The binder covers a patch on the HTH-type transcriptional repressor YvoA from Eubacteriales, where two helices, the loop between them and a nearby strand present both nonpolar and charged side chains.

Target sequence: MIILDYQDRRPIYEQITEKFRTLIYQGALPAGSRLPSVRQLAMELSINPNTIQRAYMTLEQEGLIYPVKGKGNFVAETQQIQEKSKEDFRKEFLELVRRGINTGMTEEELMTLVQKGYEEEQR

Starting design, an 80-residue helical minibinder: SSSVLARLIIFYLKNPGTVDKDELIKILKEGESGPFGKLAKKELKELKKEKSQKNINKLLLKFIKEFAEAEEEEEEEEEN

The two are predicted to dock like this:
């Protein structure tokens, strides 16, 4: 019932938060877009409304959405979101590369993994 | 009643890996009788032509964006 991804052991609210971040960062939910209501999501996903509320509060604290009383939650208009998302990714990726080097992976092996990742997204 | 946009977002949340093309077709077909029926018909034609699962995943994101833009435009007209 609460099964968004069997292999993902994170709390459900984190999974929901991540999926909305992806929609917003990829531009599928542009600024001004209305999110589904907490009640509707809770009903359709069979999840406690407090879990949806927590996910939406997290998105709001990150500056990704804003509430409008009586109308719901909307995607925020901020160019800084994309810049911060890229900077956070860059930082994490470089740390992963450092761990790969320490494990004995070569530059060529790491570049091949990057290329494989792009190929999988395009198939 | 749920909007097509809300249904598409919920569908995305439930299906993070492989998008069920037939279920997506159903959502769009039901949307043909709604306030954005022309958009739903256009997207349904586009979806039926696509056979690559990876491209179907990309289409889902595109459809979400197109309905989100359509709802925003209608809300602006109501503010008149």
């Amino acid at each position: 019932m609460i099964i968004l991804d069997y292999q993902d052991r994170r709390p459900i609210y984190e999974q929901i938060t991540e999926k909305f971040r992806t929609l917003i960062y990829q531009g599928a939910l542009p600024a001004g877009s209305r999110l589904p209501s907490v009640r509707q999501l809770a009903m359709e996903l069979s999840i406690n409304p407090n879990t949806i509320q927590r996910a939406y509060m997290t998105l709001e604290q990150e500056g990704l959405i804003y509430p409008v009383k009586g109308k719901g939650n909307f995607v925020a208009e901020t160019q800084q979101i994309q810049e911060k998302s890229k900077e956070d990714f860059r930082k994490e990726f470089l740390e992963l590369v450092r761990r790969g080097i320490n494990t004995g992976m070569t530059e060529e092996e790491l570049m091949t993994l990057v290329q494989k990742g792009y190929e999988e997204e395009q198939r | 009643s749920s909007s097509v946009l809300a249904r598409l977002i919920i569908f995305y949340l439930k299906n993070p890996g492989t998008v069920d093309k037939d279920e997506l077709i159903k959502i769009l077909k039901e949307g043909e009788s709604g306030p954005f029926g022309k958009l739903a018909k256009k997207e349904l034609k586009e979806l039926k032509k696509e056979k690559s699962q990876k491209n179907i995943n990309k289409l889902l994101l595109k459809f979400i964006k197109e309905f989100a833009e359509a709802e925003e435009e209608e809300e602006e007209e109501e503010e008149n």

All structures here are computed, and each change in binding is a prediction rather than a measurement. Every candidate carries mutations in the binder and is compared with the reference, the best design so far.

What does Lys65→Val + Glu75→Asp do in helix 4? It is predicted to weaken binding greatly. Val65 still touches target Ala28, but loses lysine's backbone hydrogen bond to it and the contact with target Pro30. Asp75 keeps the salt bridge to target Arg34. Valine, a poor helix former, is the likelier culprit, though neither mutation is isolated.

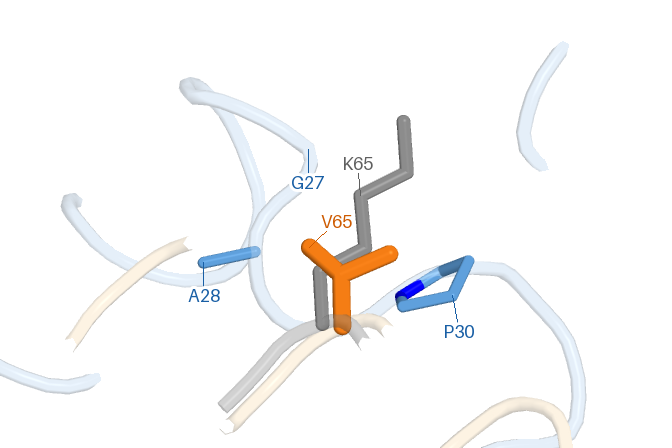
Lys65→Val, with the old side chain gray, the new one orange, and target Gly27, Ala28 and Pro30 blue. Dashes in these pictures mark polar contacts in a single prediction; the text follows the consensus of the predictions, so the two can differ.

How does Tyr12→Asp fare in helix 1? It ranks lower. Tyrosine lies against target Lys19 and Leu23, whereas aspartate forms a salt bridge with Lys19 and leaves Leu23. Binder Lys14 also gains a salt bridge to target Glu44, so two new charge pairs apparently cannot replace the ring's packing.

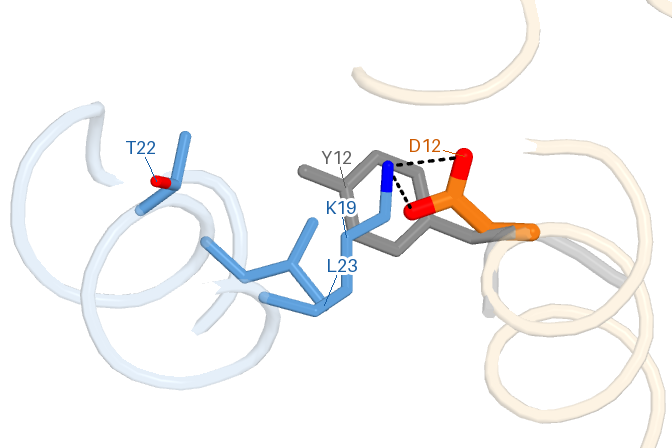
Tyr12→Asp beside target Lys19, Thr22 and Leu23.

What follows from Ile9→Phe + Glu75→Trp, in helices 1 and 4? The candidate ranks far lower. Phe9 adds target Leu23 to isoleucine's partners, Phe20, Leu29 and Pro36. Trp75 trades a salt bridge for packing against target Arg34, Lys71 and Phe74. The added contacts do not explain the drop, though either ring may be too bulky.

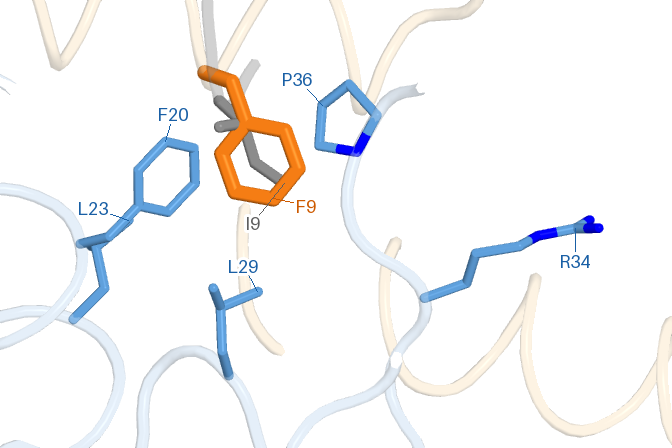
Ile9→Phe among target Phe20, Leu23, Leu29, Arg34 and Pro36.

Does Lys58→Ser in helix 4 change the ranking? It stays about level. Neither residue holds a lasting contact with the target. Binder Glu75 loses its salt bridge to target Arg34, which suggests that this pair contributes little.

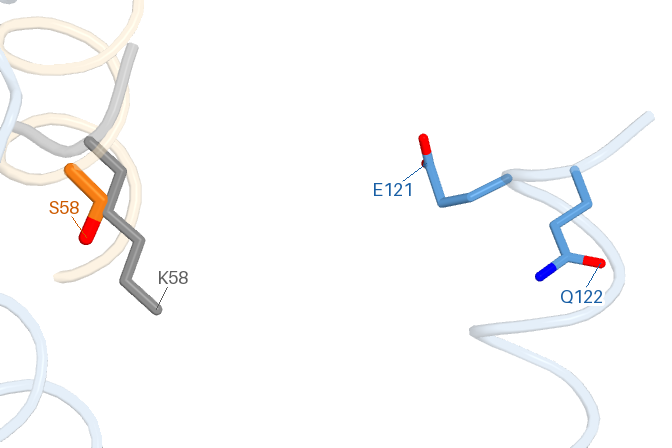
Lys58→Ser with target Glu121 and Gln122.

What is the effect of the loop mutations Thr18→Ile + Ser52→Asp? Predicted binding weakens sharply. Neither original residue steadily touches the target, and the candidate cannot be placed on it reliably, so contacts offer no explanation.

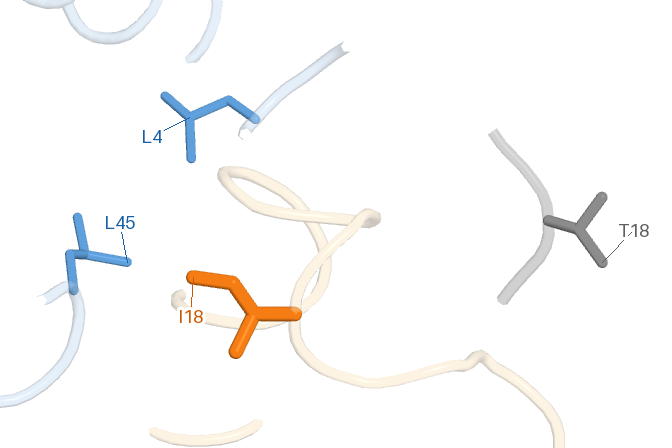
Thr18→Ile laid onto the earlier design's pose, with target Leu4 and Leu45.

Where does Ser2→Glu, near the binder's N-terminus, rank? It roughly ties with the reference. A hydrogen bond to target Gln40 disappears and the new negative charge sits near target Glu44. A flexible chain end may accommodate both changes.

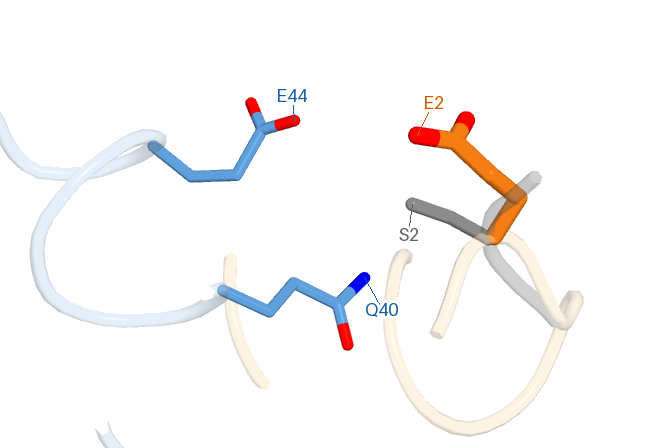
Ser2→Glu beside target Gln40 and Glu44.

What happens with Ile10→Val in helix 1? It is predicted to strengthen binding and becomes the reference. Isoleucine contacts target Gln40, Leu41 and Glu44, while valine, one carbon smaller, keeps only Glu44. Fewer contacts do not explain a gain, but the smaller side chain may let the helix settle more comfortably.

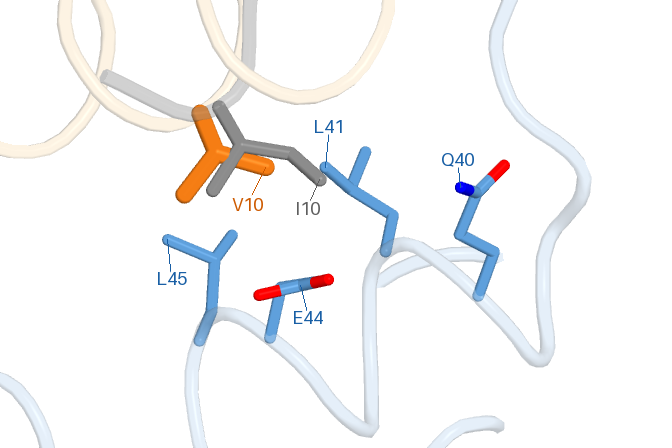
Ile10→Val facing target Gln40, Leu41, Glu44 and Leu45.

How does Ser2→Met + Glu72→Ile compare? It ranks higher, and both mutations join Val10 in the reference. Met2 replaces serine's hydrogen bond, by now to target Glu44, with packing against target Gln40 and Glu44. In helix 4, Ile72 keeps target Gly32 and adds Ser33. Binder Lys14 gains a hydrogen bond to the target's Glu44 backbone, and binder Ala68 meets target Pro30. Broader nonpolar contact plausibly helps, but the credit cannot be divided.

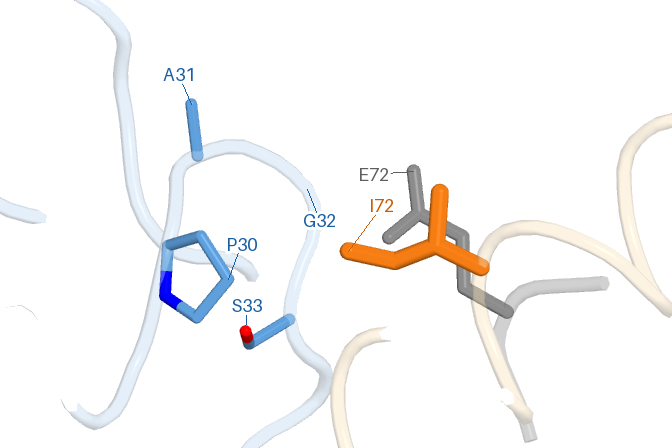
Glu72→Ile along target Pro30, Ala31, Gly32 and Ser33.

What about Asn15→Ser + Glu30→Asp, in a loop and helix 2? Predicted binding is essentially unchanged. The backbone of Ser15 gains a hydrogen bond to target Lys19, while binder Ala6 loses contact with target Pro36, perhaps offsetting it. Binder position 30 has no stable target partner either way.

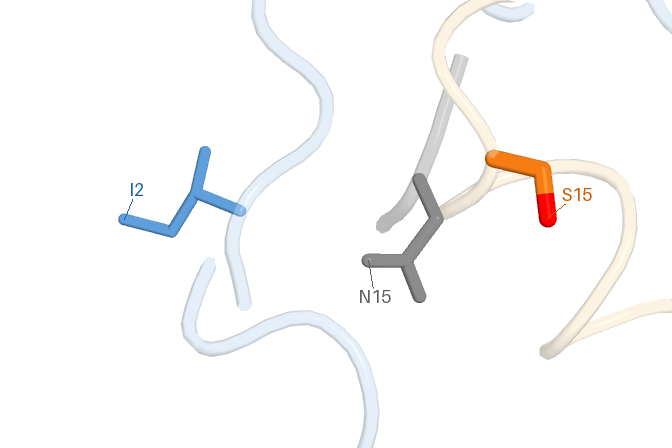
Asn15→Ser with target Ile2.

How does Ala6→Ser + Glu69→Lys, in helices 1 and 4, turn out? It ranks about the same. Ser6 only grazes target Pro36, where alanine rests against it. Binder position 69 merely brushes target Pro30 with either charge, which may be why the reversal is tolerated.

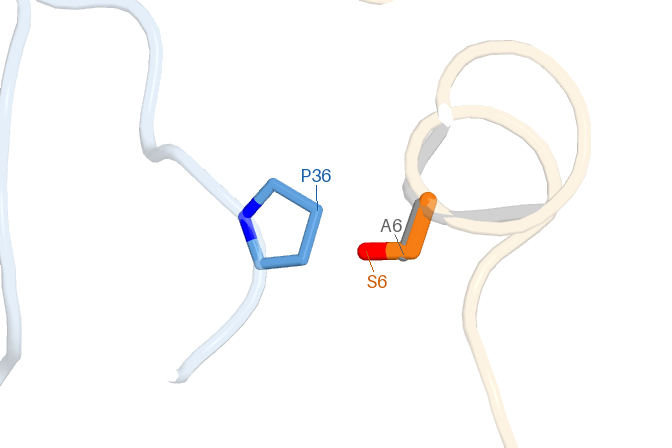
Ala6→Ser beside target Pro36.

What comes of Asn15→Ser + Phe36→His, both in loops? The ranking holds about steady. Ser15 again bonds through its backbone to target Lys19 without evident benefit, and neither ring at binder position 36 engages the target consistently.

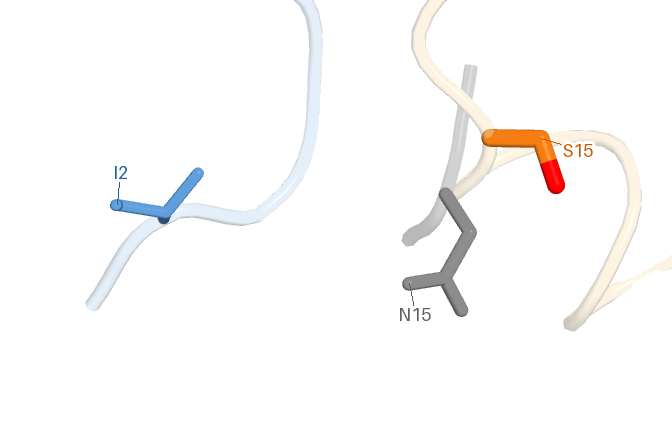
Asn15→Ser, drawn with target Ile2.

What does Ala68→Thr do in helix 4? It is predicted to weaken binding. Threonine keeps target Pro30 and adds Ser33, but binder Ala6, Ile9 and Ile72 lose target Pro36, Leu29 and Ser33, respectively. Binder Tyr12 gains a hydrogen bond to the target's Lys19 backbone. The larger, branched side chain may nudge the whole binder out of position.

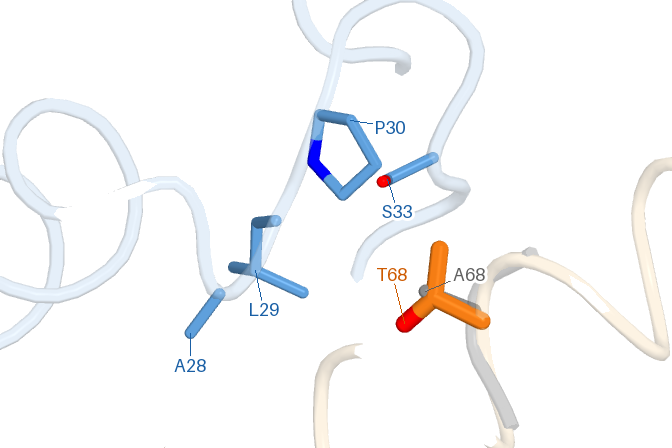
Ala68→Thr beside target Ala28, Leu29, Pro30 and Ser33.

Where does Pro16→Gly + Leu61→Ile, in a loop and helix 4, land? It ranks about level. Binder position 16 remains marginal, and leucine's packing against target Ala28 becomes light contact with target Leu23, Gln26 and Ala28. Binder Ile9 and Ala68 lose target Leu29 and Pro30, respectively, so such losses are not always costly.

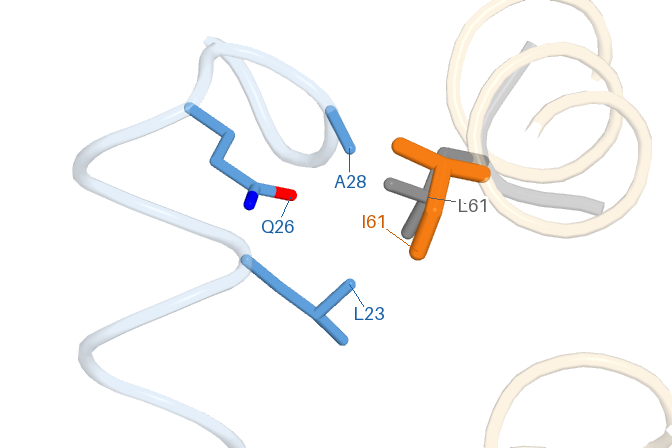
Leu61→Ile near target Leu23, Gln26 and Ala28.

How does Leu13→Glu + Thr18→Trp fare? It ranks far lower. In helix 1, Leu13 nestles among target Lys19, Phe20, Leu41 and Leu45. Glutamate loses Leu41 and brings a charge into this largely hydrophobic site. That is the probable cost, although binder loop position 18, with no lasting contact before or after, could matter indirectly.

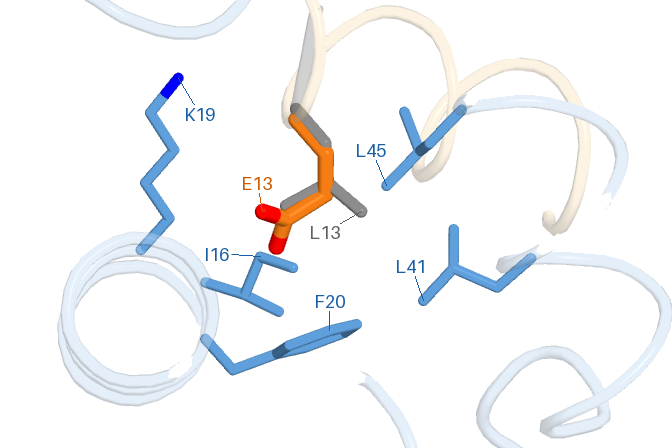
Leu13→Glu among target Ile16, Lys19, Phe20, Leu41 and Leu45.

What results from Thr18→Ser + Ile72→Glu? The pair is predicted to weaken binding. Ser18 gains no steady partner. Glu72 only skims target Ala31, Gly32 and Ser33, where isoleucine sits against the latter two, and binder Ala6 and Ala68 lose their proline contacts. This fits a nonpolar preference at binder position 72 without isolating it.

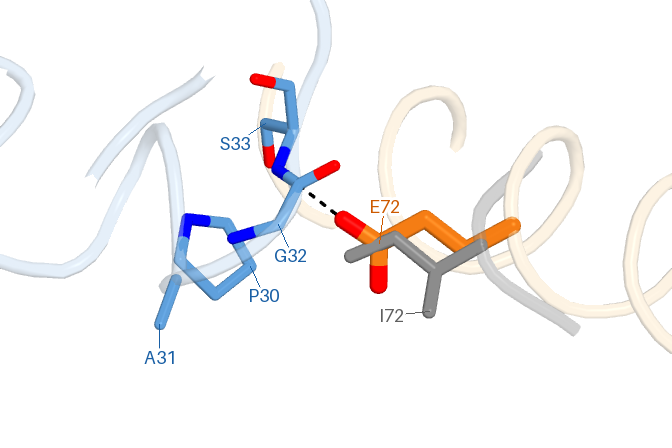
Ile72→Glu along target Pro30, Ala31, Gly32 and Ser33.

Does Lys48→Glu + Leu61→Lys, in helices 3 and 4, shift the ranking? It remains much the same. Binder position 48 stays out of steady contact. Lys61 exchanges packing against target Ala28 for a hydrogen bond to target Gln26, suggesting that this edge accepts either chemistry.

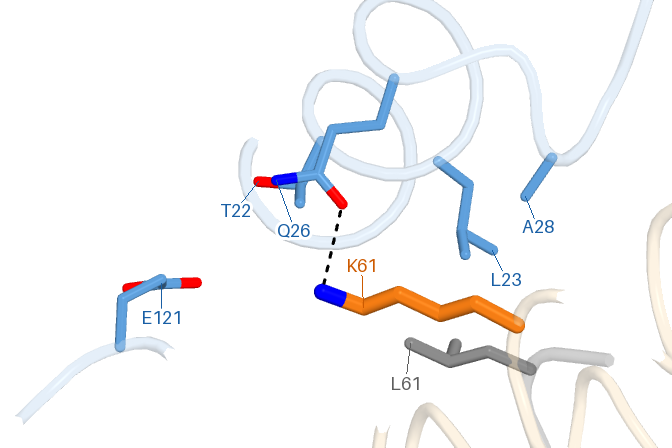
Leu61→Lys with target Thr22, Leu23, Gln26, Ala28 and Glu121.

What is the outcome of Leu13→Glu + Lys14→Asp in helix 1? Binding is predicted to weaken greatly. Leu13's hydrophobic contacts vanish, as do Lys14's hydrogen bond to the target's Glu44 backbone and its packing against target Leu45. Both acids only graze target Lys19. Both candidates containing Glu13 fall far, which points to that mutation, though Asp14 may add repulsion from target Glu44.

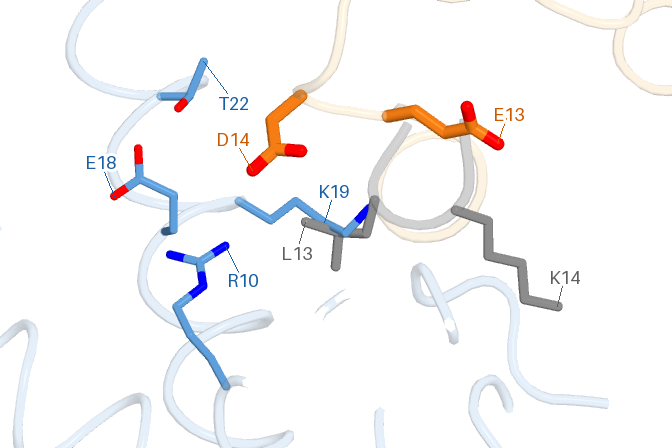
Leu13→Glu + Lys14→Asp, with the old binder laid onto the new pose, and target Arg10, Glu18, Lys19 and Thr22.

How does Ala6→Ser do alone? Predicted binding is about unchanged. Serine rests against target Pro36 as alanine does, so either small side chain seems to fit.

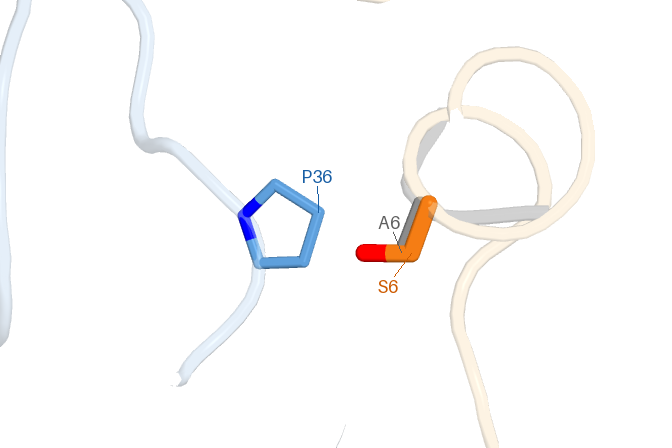
Ala6→Ser next to target Pro36.

The best design carries Ser2→Met + Ile10→Val + Glu72→Ile, ranks far higher than the start and has a confidently predicted interface.

Its sequence: SMSVLARLIVFYLKNPGTVDKDELIKILKEGESGPFGKLAKKELKELKKEKSQKNINKLLLKFIKEFAEAEIEEEEEEEN

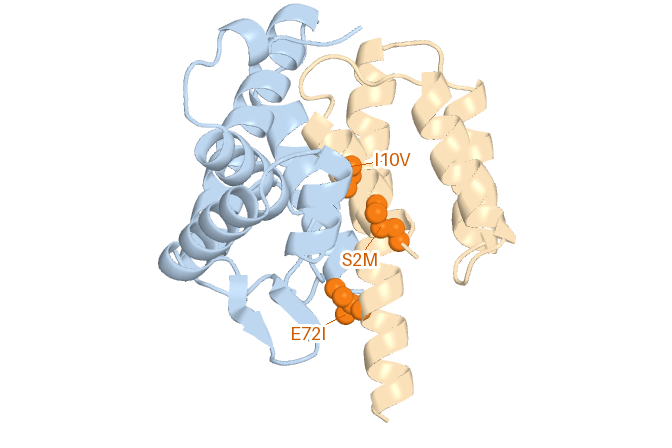
The final complex, with the target pale blue, the binder pale orange and the side chains that differ from the start as orange spheres.

Against this target, the predictions favor a hydrophobic face on binder helix 1: Ile9 against target Phe20, Leu29 and Pro36, Tyr12 across target Lys19 and Leu23, and Leu13 among target Phe20, Leu41 and Leu45. Beside them, binder position 10 does better with valine than isoleucine, while Met2 and Lys14 contact target Glu44.

Along the target's loop, they favor a close fit from binder helix 4, with Lys65 hydrogen-bonded through its backbone to target Ala28, a small Ala68 against target Pro30, and probably a nonpolar residue at 72 over target Gly32 and Ser33. Binder positions 6 and 61 tolerate the alternatives tried.

They disfavor aspartate at binder position 12 and threonine at 68. From paired mutations, and so less certainly, they also argue against acids at 13 and 14, large rings at 9 and 75, and valine at 65. Changes at 18 deserve caution, since every candidate with one ranks lower. Overall, a well-fitted nonpolar surface appears to count for more than extra contacts or salt bridges.